Nanobody design against an anti-sigma factor antagonist

The target is an anti-sigma factor antagonist from an unclassified Rivularia.

Target sequence: MQTILESQKFTIVKLQNSITAANAYQIERKITTVLRENSHLNILVDLRQVEFMDSSGLMALMSSCKLAQSLQKRFSLCSVSNSLKIIIELTQLDNVFEIFESEAKYRETL

Starting nanobody, numbered sequentially along the chain: QVQLVESGGGLVQAGGSLRLSCAASESISRLLLAGWFRQAPGPEREFVATITWSKGNPYYRNSVKGRFTISRDNAKNTVYLQMNNMKPEDTAVYYCAAFARGRRSPFELDEYWGQGTQVTVSS

Predicted complex (target, then binder):
């Protein structure tokens, strides 16, 4: 009998609003709690409703990505708006994060 | 030490226009992006518009597209926000911001913020 739970599991975390110094810690805790407590190996962060991130927001995502790597989990982003995409590109984090156009595109890789 | 100084805020009637200016006291090395953010009563400062410093490509919050125009003048170290057809919901403190490549890590931003200027739109 083969176990298929790991190949079929992923968790989605939907964020909203701008992610700045005011809320970055809260958001990082939310993501890292999911990473530590959820059995899924695939974690998707949906950014469709996120308008902007400052340095604190980017650091929260970086820290979450590093934790995922240490737990041997796949950390991915999707649905990055044009205004946020420019920040990610200017900081060269588009070379660090795995980014999908949409959740649908992400699901094609599972 | 670099200081961002906003000007042009004030009271305007609905449908009116204001132009905000933000001048840096000196040029900011490695400057990538400048922009405008606003805060109405409440905890969150919201994105309004940004512009890439080198190429001048603008990006806007959806609710201001077509009404607001961001521009910059590299020679004057100045970024502008032209606000047309203003609405009561545009009432906020507007903050100028500049984002430069971080000195410690290429993945970080050094951030510069103005002290804010009040914009009030009356009915």
């Amino acid at each position: 009998m083969q176990t298929i739970l790991e190949s079929q599991k992923f968790t989605i975390v939907k964020l909203q609003n701008s992610i700045t110094a005011a809320n970055a810690y809260q958001i990082e805790r939310k993501i890292t709690t999911v990473l530590r407590e959820n059995s899924h190996l695939n974690i998707l962060v949906d950014l469709r409703q996120v308008e902007f991130m400052d340095s604190s927001g980017l650091m929260a995502l970086m820290s979450s990505c590093k934790l995922a790597q240490s737990l041997q989990k796949r950390f991915s982003l999707c649905s990055v708006s044009n205004s946020l995409k420019i920040i990610i590109e200017l900081t060269q984090l588009d070379n660090v994060f795995e980014i999908f156009e949409s959740e649908a595109k992400y699901r094609e890789t599972l | 030490q670099v200081q961002l100084v906003e000007s042009g805020g004030g009271l305007v009637q609905a449908g009116g226009s204001l132009r905000l200016s933000c001048a840096a006291s000196e040029s900011i090395s490695r400057l990538l992006l400048a922009g405008w953010f606003r805060q109405a009563p409440g905890p969150e400062r919201e994105f309004v518009a940004t512009i890439t410093w080198s190429k001048g490509n603008p990006y806007y919050r959806n609710s201001v597209k077509g009404r607001f125009t961001i521009s910059r003048d590299n020679a004057k170290n100045t970024v502008y926000l032209q606000m047309n057809n203003m609405k009561p919901e545009d009432t906020a403190v507007y903050y100028c911001a500049a984002f430069a490549r971080g000195r410690r890590s290429p993945f970080e931003l050094d951030e510069y913020w103005g002290q804010g200027t009040q914009v009030t739109v009356s009915s």

All structures and effects on binding here are computed predictions, not measurements.

What happens with F107W and E111F, both in the binder's CDR3 loop? Phe107 rests against the target's Gln92, Leu93 and Val96. Glu111 hydrogen-bonds to the backbone of target Ser55, near the like-charged Asp54.

Result: The calculation strongly disfavors the pair and finds no reliable bound arrangement. The added bulk may be hard to fit, but the two effects cannot be separated.

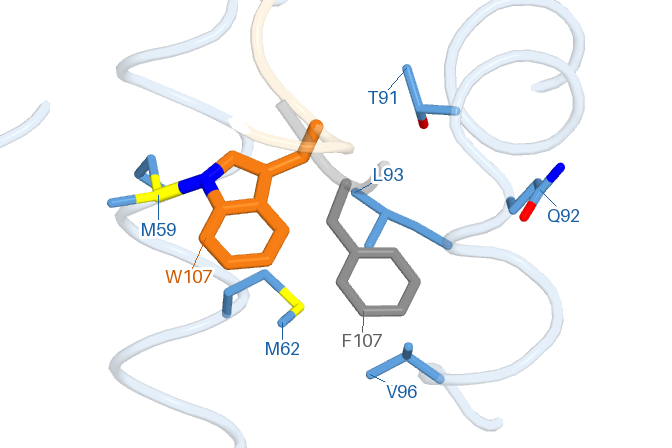
F107W, with the old side chain gray, the new one orange, and target residues including Gln92, Leu93 and Val96 blue. Dashes in these pictures mark polar contacts in a single prediction; the text goes by what most predictions agree on, which may be fewer bonds.

How about F107L and E111N? Leucine replaces the ring beside target Leu93, and a neutral amide replaces the acid beside target Asp54.

Result: This design scores far below the start, again with no dependable placement. Removing a possible charge repulsion is not enough in this combination.

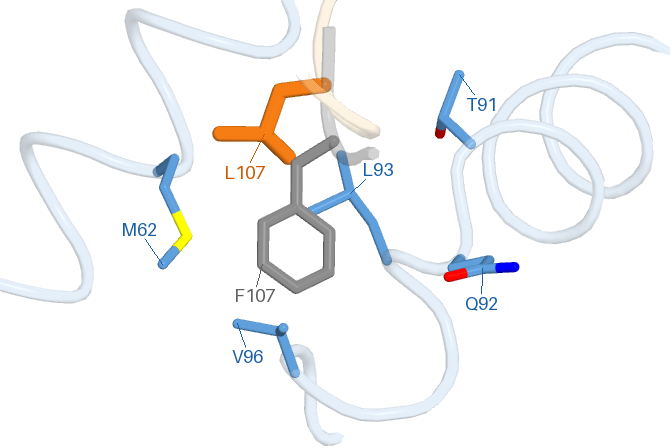
F107L beside the target's Gln92, Leu93 and Val96.

What does T50Q do in CDR2, where the binder's Thr50 only grazes target Phe52?

Result: The design scores about level with the start, and the swap is not kept. Gln50 hydrogen-bonds to the backbone of target Ser83, but binder Leu33 and Thr52 lose touch with target Leu90 and Ile86, respectively. Gains and losses may cancel.

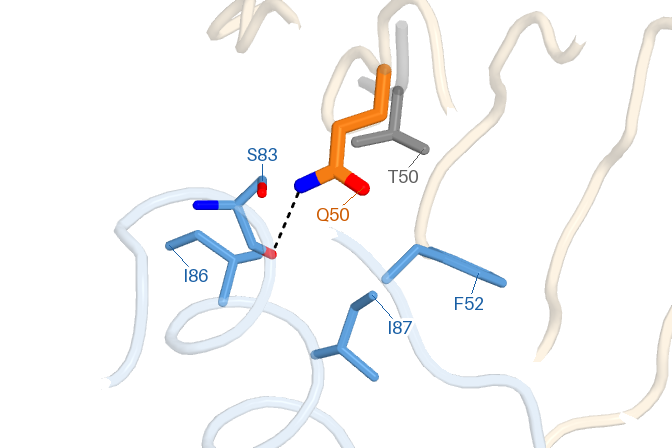
T50Q with the target's Phe52, Ser83, Ile86 and Ile87.

What if F107V alone puts a small branched side chain where the ring meets the target's Gln92, Leu93 and Val96?

Result: The swap is predicted to destabilize the complex severely, leaving no trustworthy binding mode. Valine is probably too short to cover this patch.

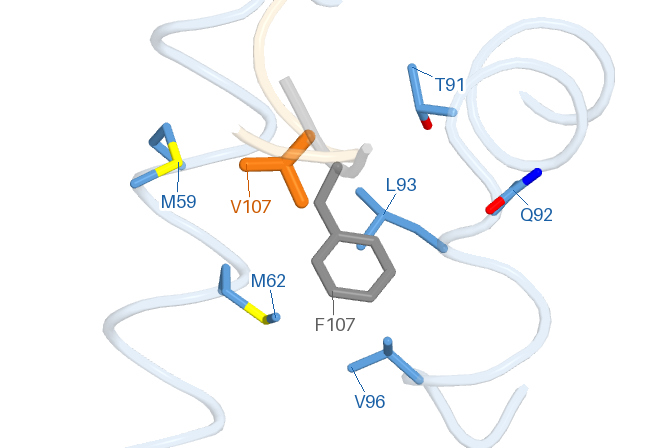
F107V near target residues including Gln92, Leu93 and Val96.

How do Y59Q and E111D fare together? In CDR2, Tyr59 lies against the target's Ser83 and Ile86, while Glu111 in CDR3 touches the target's Asp54 and Ser55.

Result: The pair scores above the start and becomes the working design. Gln59 meets the target's Asn82 and Ser83. Asp111, still near target Asp54, keeps the backbone hydrogen bond to Ser55 and adds one to its side chain. Binder Leu109 gains contact with target Ser55 and Leu58, though binder Thr52 leaves target Ile86. The shorter acid may seat CDR3 more snugly, but neither swap is tested alone.

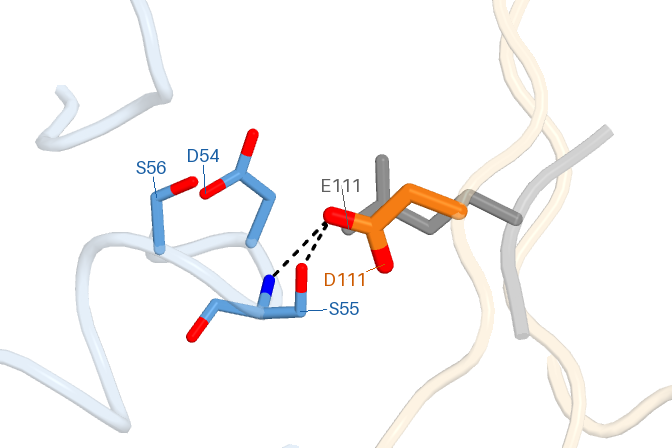
E111D beside the target's Asp54, Ser55 and Ser56.

Does S29P matter, given that Ser29 in CDR1 makes no lasting contact with the target?

Result: The calculation favors it, and Pro29 joins the working design. Proline has no persistent contact either, so contacts do not explain the gain. Its restricted backbone might steady the loop that carries binder Leu32 and Leu33.

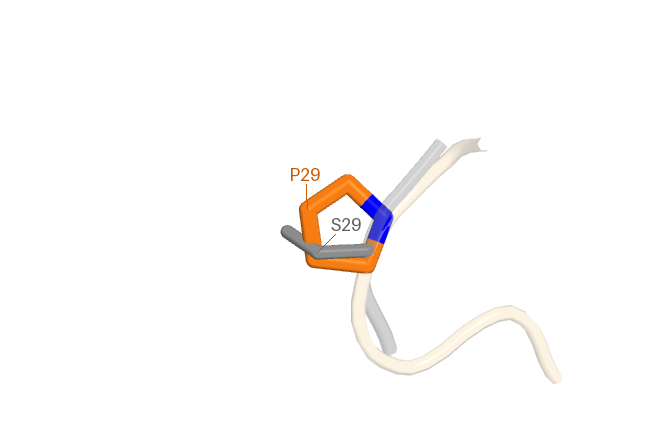
S29P, with no target residue near enough to be drawn.

What comes of F99V with L109H in CDR3? Phe99 touches the target's Phe52 and Asp54, and Leu109 sits against the target's Ser55, Ile87 and Thr91.

Result: The pair scores far below the working design, with no convincing docked structure. Shrinking the ring, putting a polar group by target Ile87, or both could undo hydrophobic packing.

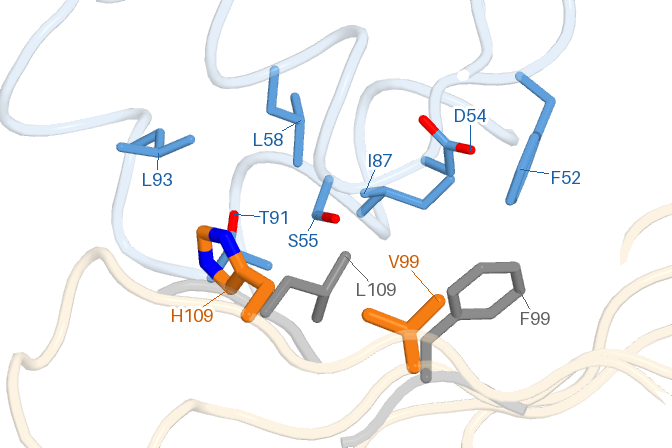
L109H and F99V among target residues including Phe52, Ser55, Ile87 and Thr91.

What is the effect of L32V, which trims one carbon from a CDR1 side chain resting on target Leu90?

Result: It is strongly disfavored by the calculation. Val32 still touches Leu90, but its binder neighbor Leu33 no longer does. New contacts with the target's Asn17 and Ile86 do not compensate, which suggests that covering Leu90 with both leucines matters more.

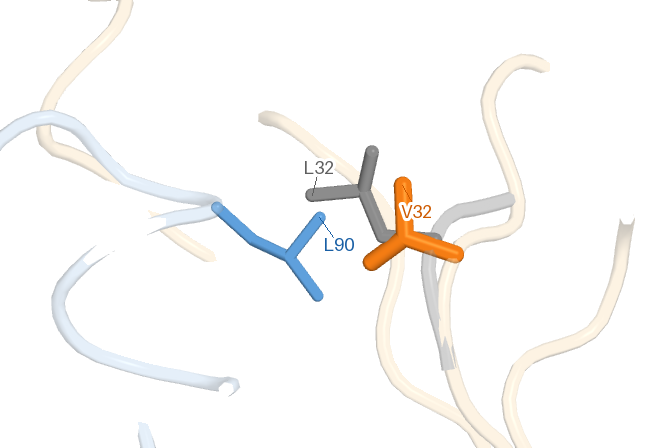
L32V next to the target's Leu90.

How does Q59L play out, with a hydrocarbon replacing the binder's amide beside target Asn82 and Ser83?

Result: A large destabilization is predicted. Leu59 keeps both neighbors and adds target Ile86, yet binder Asp111 loses its packing and backbone hydrogen bond with target Ser55. The swap may shift the nanobody at the expense of that anchor.

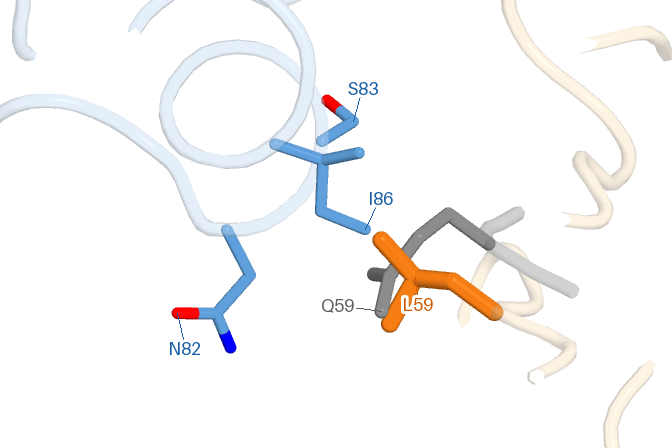
Q59L with the target's Asn82, Ser83 and Ile86.

What about D111S? The binder's Asp111 makes two hydrogen bonds to target Ser55 while holding a negative charge beside target Asp54.

Result: Serine scores far below aspartate. It makes no sustained target contact, and binder Phe99 and Leu109 lose target Asp54 and Ile87, respectively. The hydrogen bonds seem to be worth more than any relief from repulsion.

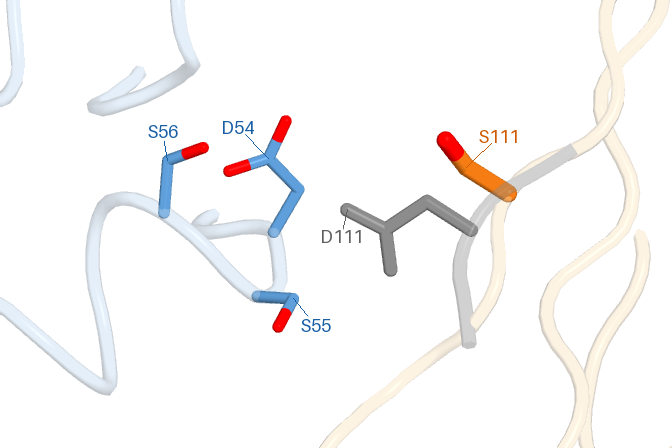
D111S near the target's Asp54, Ser55 and Ser56.

What happens when F107Y and L109F enlarge two CDR3 side chains? Phe107 covers the target's Gln92, Leu93 and Val96, and Leu109 meets the target's Ser55, Ile87 and Thr91.

Result: The calculation heavily disfavors this design. Both positions keep their partners, with Tyr107 adding target Met62 and Phe109 reaching target Leu58. However, binder Leu33 and Phe99 both come off target Phe52, even as binder Trp113 meets it. Extra bulk in one place may disturb the fit in another.

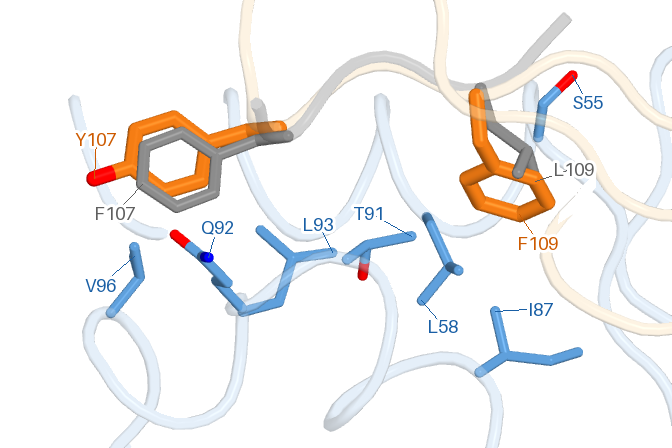
L109F and F107Y among target residues including Leu58, Ile87, Thr91 and Leu93.

How does D111L fare, trading the binder's hydrogen-bond partner for target Ser55 for a nonpolar side chain of similar shape?

Result: It is predicted to destabilize the complex greatly, and no reliable placement emerges. Leucine's side chain cannot form hydrogen bonds, a likely handicap at this polar spot.

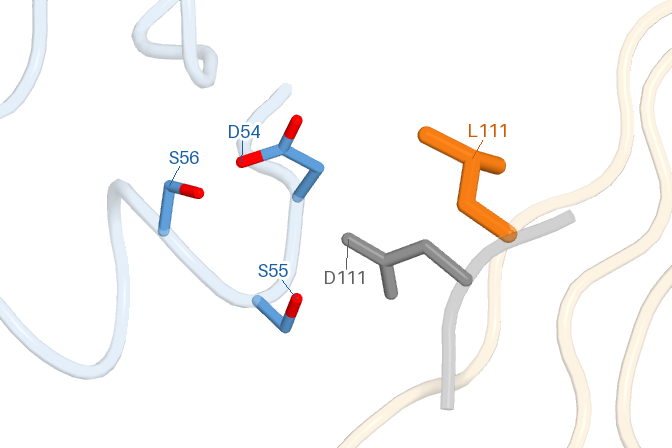
D111L with the target's Asp54, Ser55 and Ser56.

What do F99L and P106L do in CDR3? Phe99 lies against the target's Phe52 and Asp54, whereas Pro106 just brushes the target's Thr91 and Gln92.

Result: Together they score far below the working design. Leu99 only skims target Ser55 and Ile87, Leu106 finds no steady partner, and binder Leu33 and Phe107 also shed contacts. Losing the aromatic ring, the proline's stiffness or both could be responsible.

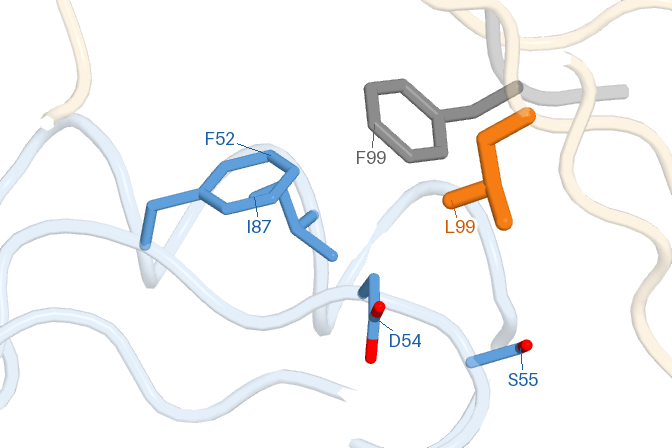
F99L near the target's Phe52, Asp54, Ser55 and Ile87.

What follows from L33F in CDR1, where Leu33 bridges the target's Phe52, Ile87 and Leu90?

Result: The swap is sharply disfavored by the calculation. Phe33 keeps the first two contacts but misses Leu90, and binder Leu109 loses target Ile87 while gaining a hydrogen bond to target Ser55. The ring may crowd a space that leucine already fills.

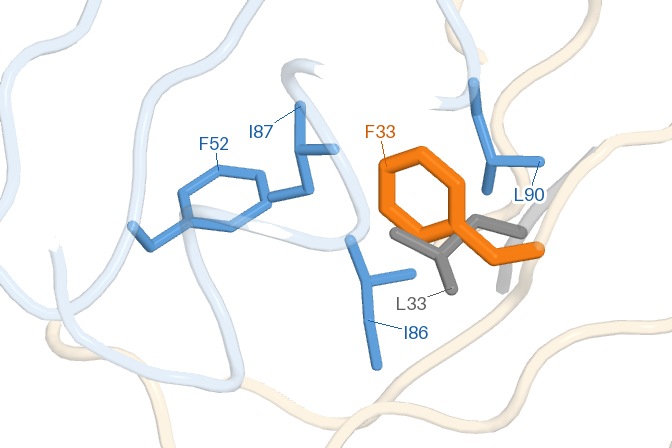
L33F among the target's Phe52, Ile86, Ile87 and Leu90.

What if F107H offers a smaller, polar ring where the binder's Phe107 meets target Gln92, Leu93 and Val96?

Result: The swap is predicted to stabilize the complex and enters the working design. His107 retains all three contacts and hydrogen-bonds to the backbone of target Thr91, while binder Glu44 picks up target Asn17. Histidine probably suits the site by pairing a flat packing surface with a polar nitrogen.

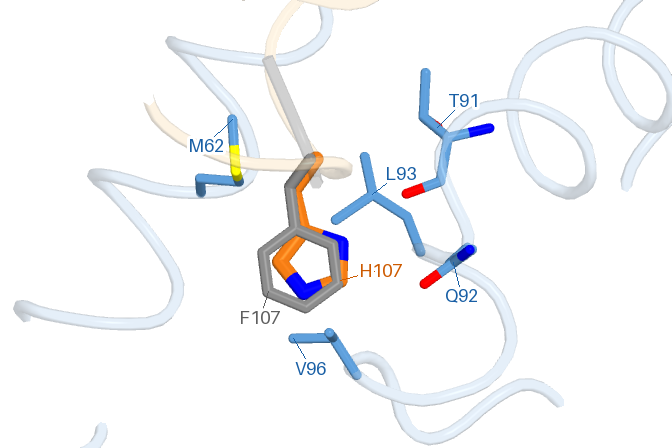
F107H beside target residues including Thr91, Gln92, Leu93 and Val96.

How does H107I compare? It puts a branched hydrocarbon in place of the ring that bonds to target Thr91 and touches Gln92, Leu93 and Val96.

Result: The design scores far below the histidine version. Ile107 touches only target Leu93, and binder Leu109 loses target Leu58. As with valine, hydrophobicity seems a poor substitute for ring shape.

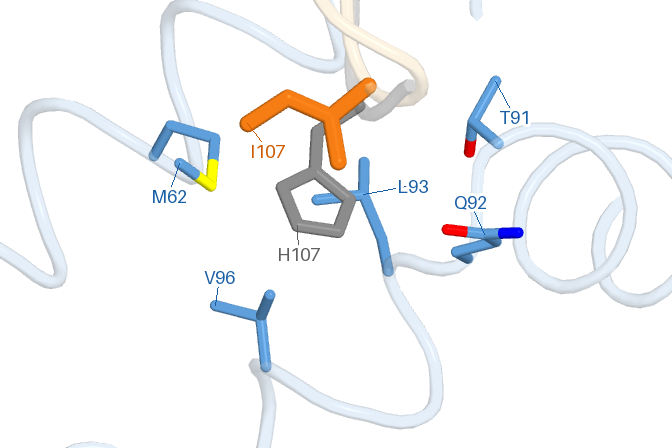
H107I near target residues including Thr91, Leu93 and Val96.

What about H107F with D111H? The binder's His107, bonded to target Thr91, returns to phenylalanine, and its Asp111, bonded to target Ser55, becomes histidine.

Result: The calculation strongly disfavors the pair and yields no credible bound structure. An earlier working design differs from this one only in having Asp111, so His111 accounts for the lost placement, perhaps because its ring fits poorly against Ser55.

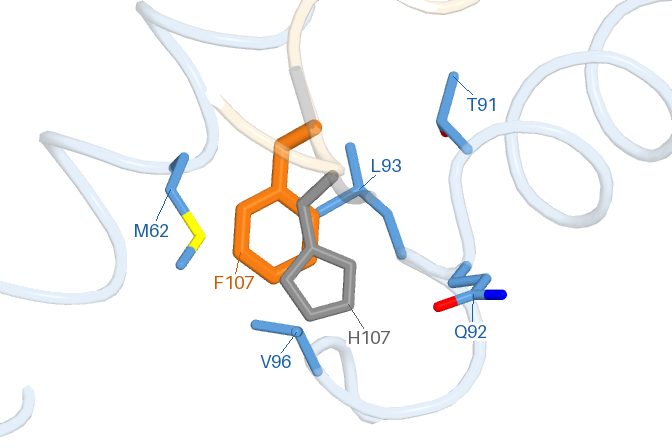
H107F with target residues including Thr91, Gln92, Leu93 and Val96.

The best design overall carries S29P, Y59Q, F107H and E111D. It scores far above the start, and its interface is predicted with confidence.

Final sequence: QVQLVESGGGLVQAGGSLRLSCAASESIPRLLLAGWFRQAPGPEREFVATITWSKGNPQYRNSVKGRFTISRDNAKNTVYLQMNNMKPEDTAVYYCAAFARGRRSPHELDDYWGQGTQVTVSS

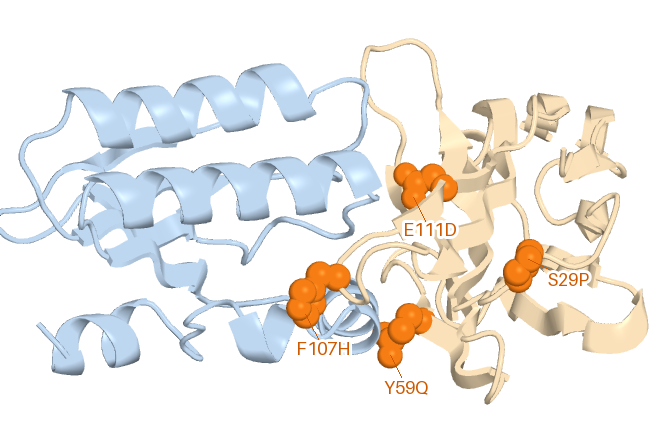
The final complex, with the target pale blue, the binder pale orange and the side chains that differ from the start as orange spheres.

The predictions favor a binder that covers the target's Phe52, Ile87 and Leu90 with closely sized hydrophobic side chains: leucines at binder positions 32, 33 and 109, and phenylalanine at 99. Around them, binder Phe37 and Phe47 add packing, Arg61 forms a salt bridge with target Glu51, and Arg101 bonds to the backbone of target Leu90, though no swap tests these four.

At binder position 107, the calculation prefers a compact ring that can hydrogen-bond to target Thr91. At 111 it favors a short acid that grips target Ser55, despite the nearby Asp54. Glutamine beats leucine at binder position 59, and proline at 29 is favored without steady contact. The changes to avoid, by these predictions, are branched hydrocarbons at 107, removing the acid at 111, and resizing the central hydrophobic residues, even when that adds contacts elsewhere.